# Tuning a nanobody against a DUF4180 protein

The target is a DUF4180 domain-containing protein from Hyphomicrobiales, and the binder is a nanobody directed at a mostly helical site on it.

Target sequence: MPDLVFDPDGPIIARDGDVNDFISAGWDAGADRLVIPVSRLAPEFFKLSTGLAGAVLQKCTNYNFRVAIVGDIAVHTDKSGPLRDFVYESNKRGDVRFVASMGEL

Starting nanobody: QVQLVESGGGLVQAGGSLRLSCAASGSISSIVMMGWYRQAPGKQRELVAAIFLNGETDYADSVKGRFTISRDNAKNTVYLQMNSLKPGDTAVYYCNLLGLSGGKKYRYWGQGTQVTVSS

Predicted complex (target, then binder):
């Protein structure tokens, strides 16, 4: 089933509503998975207390998408045990994956 | 194929209310979301409200607390109750249905209904 891979350059998802353009593009492309480079995500996404990751990812799920987040997130996971746990469990389930590079998909 | 029939638009004074309806018919396999978008002249079409299969809703910030989306599952009909209308709500409102058929994603639009809010 097809991936829609987003360009690393472009508008940043900093609020819940910012993901709507990604969802619309994925739906029009008939994609099953949205592949989102880390560069398209505000740092607040990786601070679980903001609720941004939860809101964005739940919205993608409501629209029947899987998600892959591609890029180096060590700067965030080195500083946050809860984020490391979240990423680990998310990768184990597989419907939202955090991977360092496209080759891991 | 899916057909969406909108109704309920019109001219209303600021502070007033309107209720939009959208009935879906045709070959409806699996509905993921029904909702409303709007487009004012010179602006991009924007999501106003959505209701998903699981009953969750999503609203544009500009309408939260004033608009309510609801669904009658038996009739495949979605409603948008619009209260405390402002001139900035003036737009063509489009019903939108996102569905699956044979694993493929489909999007359907209504013809649009004009909402005009006068001051």
């Amino acid at each position: 089933m097809p991936d829609l891979v987003f360009d690393p350059d472009g508008p940043i998802i900093a609020r819940d509503g910012d993901v709507n353009d990604f969802i619309s593009a994925g739906w029009d492309a008939g994609a099953d998975r949205l592949v989102i480079p880390v560069s398209r995500l505000a740092p607040e996404f990786f601070k679980l207390s903001t609720g941004l990751a939860g809101a964005v990812l739940q919205k993608c799920t409501n629209y029947n998408f899987r998600v892959a987040i591609v890029g180096d997130i060590a700067v965030h996971t080195d500083k946050s045990g809860p984020l490391r746990d979240f990423v680990y469990e998310s990768n184990k389930r597989g419907d939202v994956r955090f991977v360092a590079s496209m080759g891991e998909l | 194929q899916v057909q969406l029939v909108e109704s309920g638009g019109g001219l209303v004074q600021a502070g007033g209310s309107l209720r939009l309806s959208c009935a879906a018919s045709g070959s409806i396999s699996s509905i993921v979301m029904m909702g409303w978008y709007r487009q004012a002249p010179g602006k991009q079409r924007e999501l106003v409200a959505a209701i998903f299969l699981n009953g969750e809703t999503d609203y544009a910030d500009s309408v939260k607390g004033r608009f309510t989306i609801s669904r009658d599952n038996a009739k495949n009909t979605v409603y948008l109750q619009m209260n405390s209308l402002k001139p900035g709500d003036t737009a063509v409102y489009y019903c939108n249905l996102l569905g699956l058929s044979g694993g493929k994603k489909y999007r359907y639009w209504g013809q649009g209904t004009q909402v005009t809010v006068s001051s």

The site offers two aromatic side chains, target W27 and Y63, among polar and charged neighbours such as D28, K59, N62 and N64. Numbering runs sequentially along each chain, without an antibody scheme, and every mutation is in the binder. All structures and binding outcomes here are computed, and none has been checked by experiment.

## Step 1

Q: Is the N54→S + L98→F variant predicted to bind more strongly than the starting design?

A: No, it appears comparable, so the start remains the best design so far. In CDR2, serine loses N54's hydrogen bond to target N62. In CDR3, phenylalanine rests against target W27 and Y63, as leucine does.

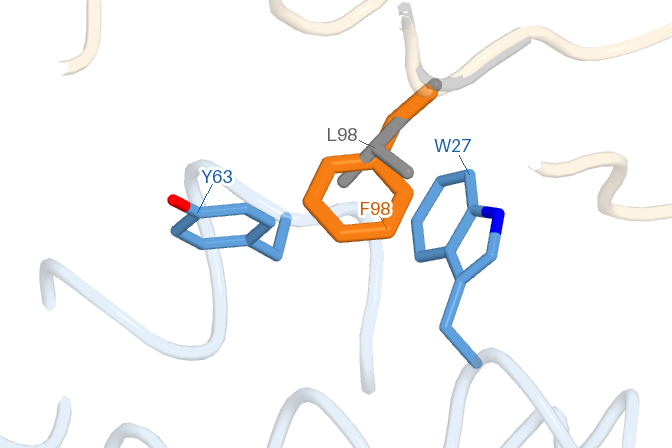
L98→F beside target W27 and Y63, with the old side chain gray, the new one orange and target residues blue. Each close-up shows one of several predicted models, with close polar atoms joined by dashes; some don't hold up in repeat predictions, and the text doesn't count them.

## Step 2

Q: How does G99→V affect the predicted favourability of binding?

A: It goes down, so glycine stays. This CDR3 glycine grazes target W27, whereas valine finds no lasting contact. The binder shifts, and its V32 leaves both target aromatics. The loop may need glycine's small size or backbone freedom.

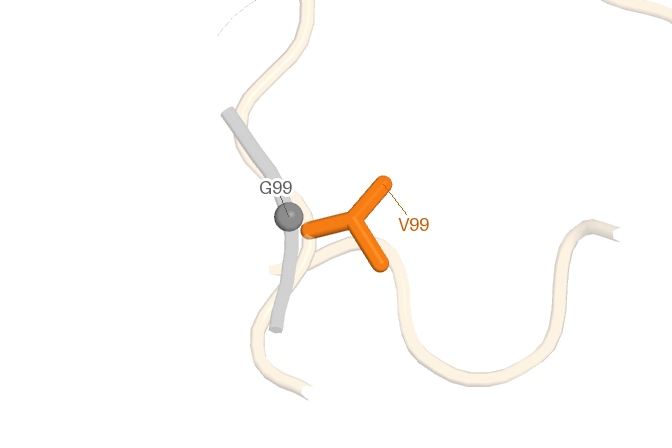
G99→V, with the old binder laid onto the new pose.

## Step 3

Q: Is any binding penalty expected from A50→F + D58→W?

A: Yes, a large one, and both are dropped. In CDR2, A50 brushes target Y63 and D58 forms a salt bridge with target K59. The variant cannot be placed reliably; added bulk or the lost charge could be responsible.

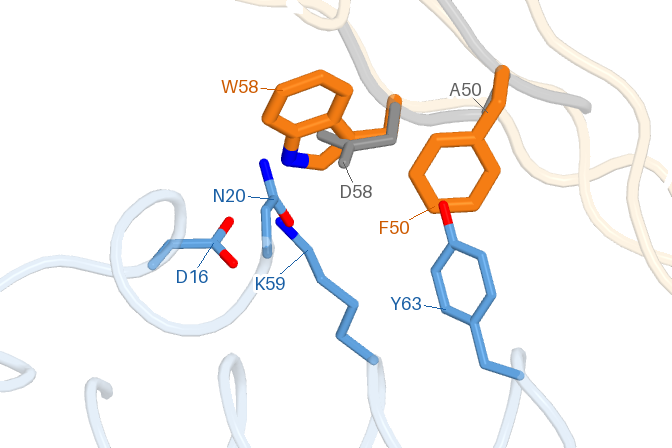
A50→F + D58→W laid onto the earlier pose, near target D16, N20, K59 and Y63.

## Step 4

Q: Is G103→M + R107→D predicted to strengthen binding?

A: No, it appears far weaker and is discarded. No dependable binding arrangement emerges. In CDR3, G103 only skims target M1, but R107 pairs with target D28, so aspartate there probably turns attraction into repulsion.

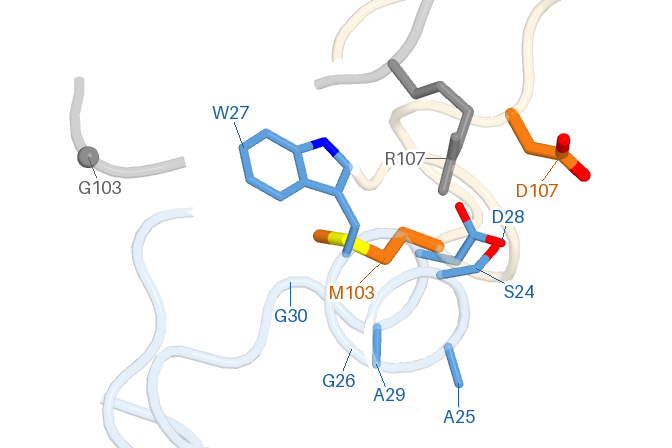
G103→M + R107→D laid onto the earlier pose, near target residues including W27 and D28.

## Step 5

Q: What does D58→Q + L100→N do to the computed favourability of binding?

A: It falls sharply, and neither is kept. The binder's placement becomes uncertain. Neutral glutamine cannot replace the salt bridge to target K59, while asparagine puts a polar group where CDR3's L100 lightly meets target W27 and N64. Either could matter.

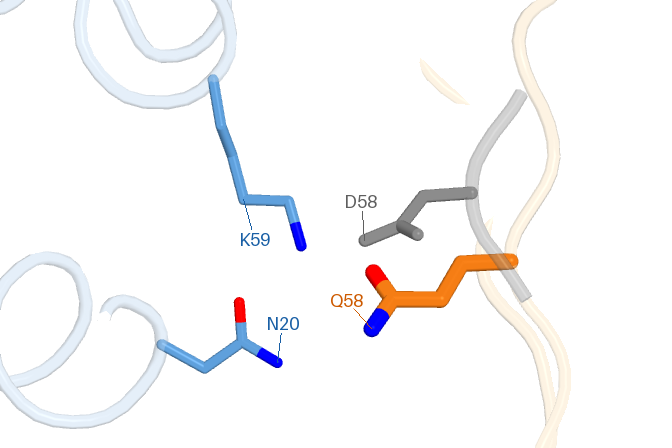
D58→Q near target N20 and K59.

## Step 6

Q: Any predicted binding penalty from L98→K?

A: None; it's a bonus, and this becomes the best design so far. Lysine lies against target W27 and Y63, just as leucine does. Its hydrocarbon stem can cover the rings while its charged tip may add a cation–π attraction. That is an inference, but it fits the lack of gain in the variant with uncharged F98.

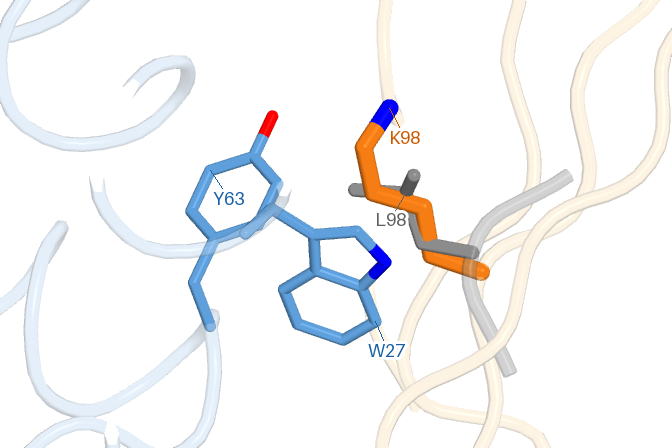
L98→K beside target W27 and Y63.

## Step 7

Q: Is F52→I + D58→S predicted to bind more strongly than the K98 design?

A: No, it appears much weaker and is set aside. CDR2 gives up both F52's packing against target N62 and Y63 and D58's salt bridge. The binder moves, leaving isoleucine and serine only faint contacts with target N20 and D21, respectively.

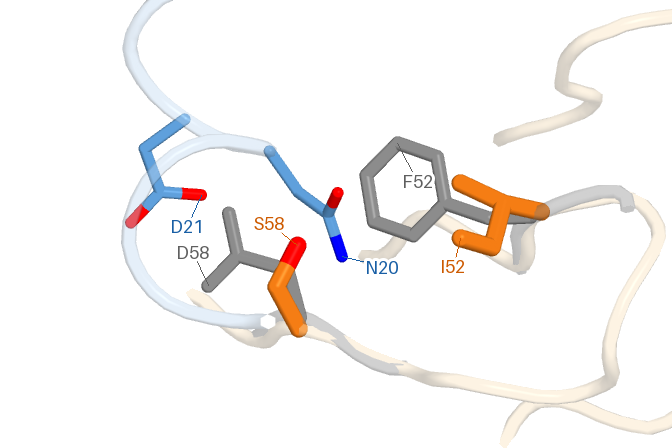
F52→I + D58→S near target N20 and D21, with the old binder laid onto the new pose.

## Step 8

Q: How does modelled binding favourability respond to G99→T + L100→I?

A: It drops steeply, so both are rejected. Position 100 trades target N64 for W27 and Y63, while threonine only grazes W27. The pose changes and CDR2 loses its hold on target N62. Step 2 makes the missing glycine a suspect.

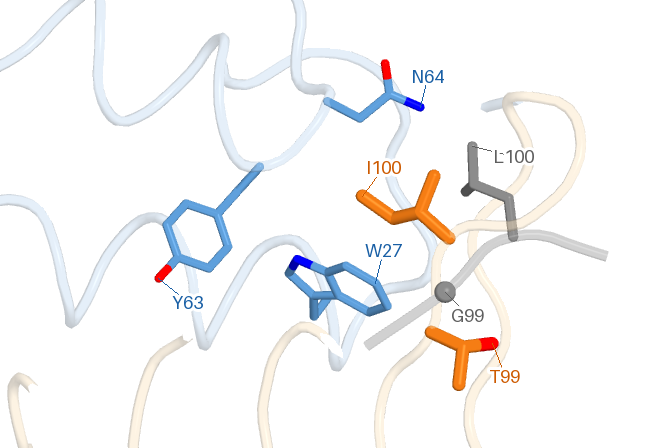
G99→T + L100→I near target W27, Y63 and N64.

## Step 9

Q: Does Y106→I carry a predicted binding penalty?

A: Yes, a heavy one, so tyrosine stays. This CDR3 position keeps its backbone hydrogen bond to target W27, yet the binder shifts and CDR2 lets go of target N62. The local contact does not explain this; tyrosine may support the loop's shape.

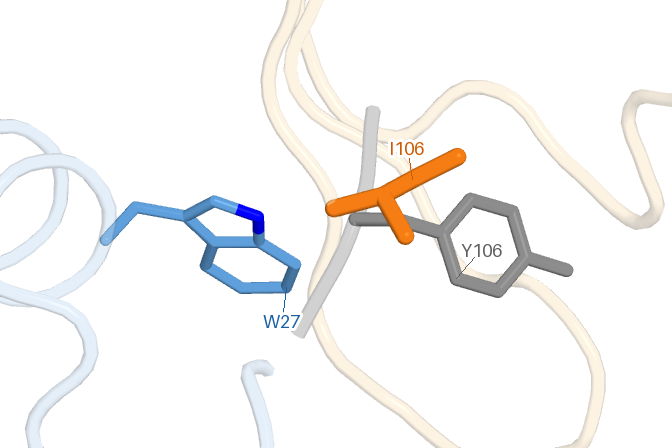
Y106→I beside target W27.

## Step 10

Q: Is V32→T + F52→N expected to tighten binding?

A: No, it appears far weaker and is not kept. In CDR1, threonine preserves valine's contacts with target W27 and Y63. Asparagine scarcely reaches target N62, where F52 packs, and binder N54 and E56 lose their hydrogen bonds to that residue. As in step 7, losing the ring is a plausible cause.

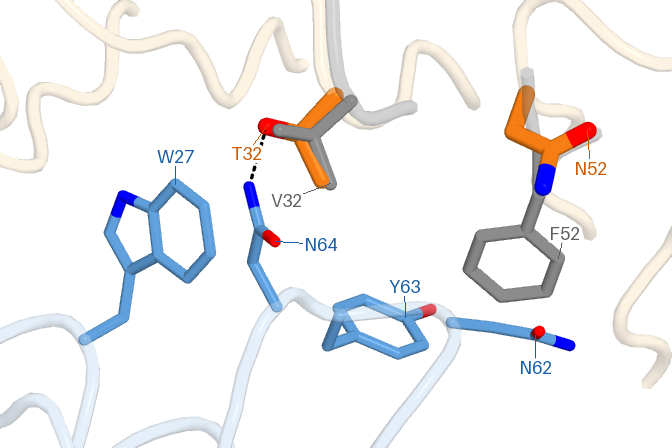
V32→T + F52→N near target W27, N62, Y63 and N64.

## Step 11

Q: How is predicted binding favourability affected by G99→L + R107→Q?

A: It goes far down, and the pair is dropped. Leucine, like glycine, hardly meets target W27. Glutamine stays against that ring but lacks arginine's salt bridge to target D28. The pose shifts, as in the other variants that replace G99.

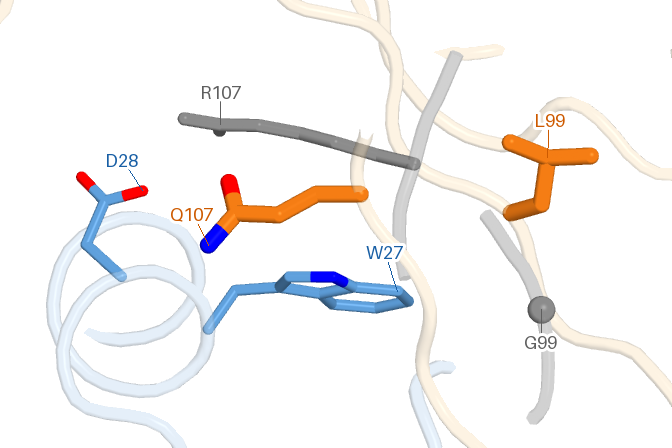
G99→L + R107→Q near target W27 and D28.

## Step 12

Q: Any computed binding penalty from V32→Y + G103→E?

A: Yes, a severe one, so neither is retained. The variant has no trustworthy pose. V32 fits against target W27 and Y63, where tyrosine may be too large, though new charge at the peripheral position 103 could also contribute.

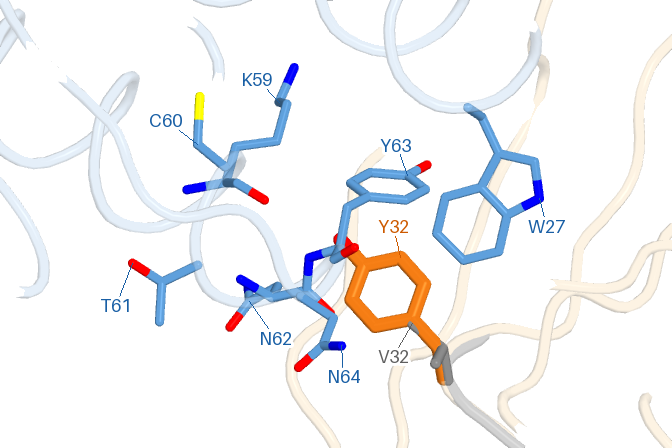
V32→Y laid onto the earlier pose, near target residues including W27 and Y63.

## Step 13

Q: Is the G102→R + R107→Q variant predicted to bind more strongly?

A: Yes, it appears to, and both join K98 in the best design so far. Q107 still leans on target W27 and replaces the salt bridge to target D28 with a hydrogen bond. CDR3 position 102 has no stable contact before or after, and binder N54 loses its bond to target N62. These contacts do not explain the gain, but tolerance of Q107 points toward L99 as the trouble in step 11.

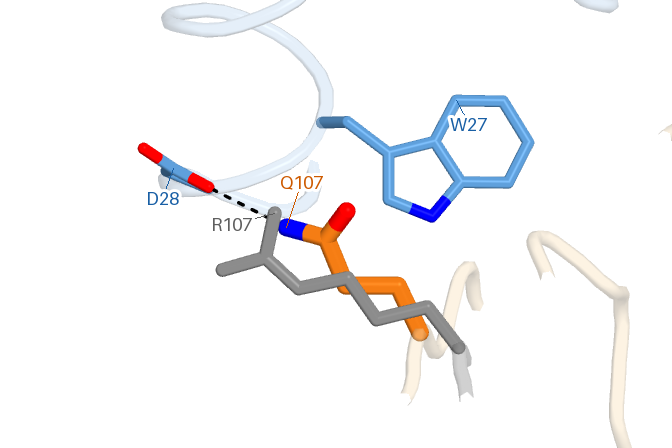
R107→Q beside target W27 and D28.

## Step 14

Q: What happens to the modelled favourability of binding with L53→G + E56→V?

A: It goes up, and both CDR2 mutations are carried forward. Position 53 has no lasting target contact either way, and valine gives up E56's hydrogen bond to target N62. The contacts leave the gain unexplained; a freer loop or less negative charge near an acidic target might help.

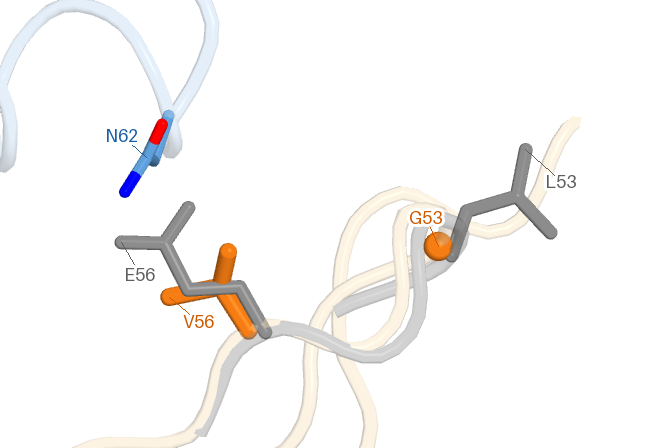
L53→G + E56→V near target N62.

## Step 15

Q: Is a binding penalty predicted for N54→T + L100→M?

A: None, and no bonus either, so the best design so far stands. Neither residue at 54 engages the target steadily, and methionine adds only a glancing touch of target W27 to leucine's faint contact with target N64.

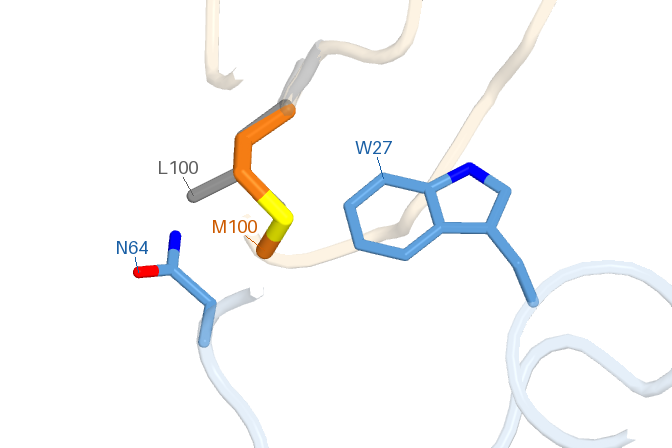
L100→M near target W27 and N64.

## Step 16

Q: Is G103→R predicted to strengthen binding?

A: No, it appears comparable and is not adopted. Neither residue holds a contact with the target, suggesting that this part of CDR3 faces solvent.

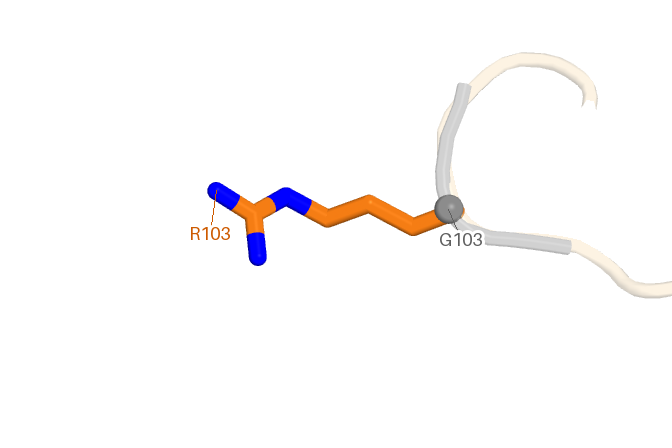
G103→R, with no target residue close enough to draw.

## The resulting design

The overall best design carries L53→G + E56→V + L98→K + G102→R + R107→Q. It is predicted to bind far better than the start, with a confidently modelled interface.

Final nanobody: QVQLVESGGGLVQAGGSLRLSCAASGSISSIVMMGWYRQAPGKQRELVAAIFGNGVTDYADSVKGRFTISRDNAKNTVYLQMNSLKPGDTAVYYCNLKGLSRGKKYQYWGQGTQVTVSS

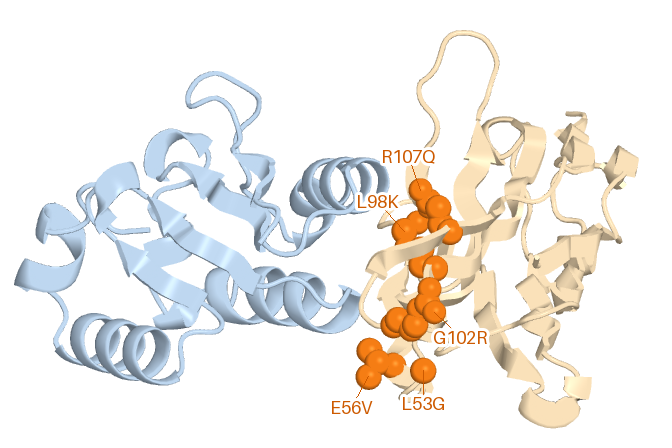
The final complex, with the target pale blue, the binder pale orange and mutated side chains as orange spheres.

## What this target wants

The predictions favour covering target W27 and Y63 with a compact V32, a hydrophobic M33, an aromatic F52 and a long, positive K98, the only improvement isolated by a single mutation. Binder K105 adds packing and hydrogen bonds to the backbone of target A31 and N64, while binder Y106 bonds to target W27 through its own backbone.

Around this core, they favour an acidic D58 facing target K59, despite nearby target D16, and a hydrogen-bond donor at 107, arginine or glutamine, facing target D28. In the framework, L47 meets target N20 and D61 pairs with target R15. The CDR2 hydrogen bonds to target N62 appear dispensable.

The predictions argue against replacing binder G99 or exchanging Y106 for isoleucine. On the less certain evidence of paired mutations, they also discourage bulk at binder positions 32 and 50, removing F52's ring or D58's charge, and placing an acid at 107.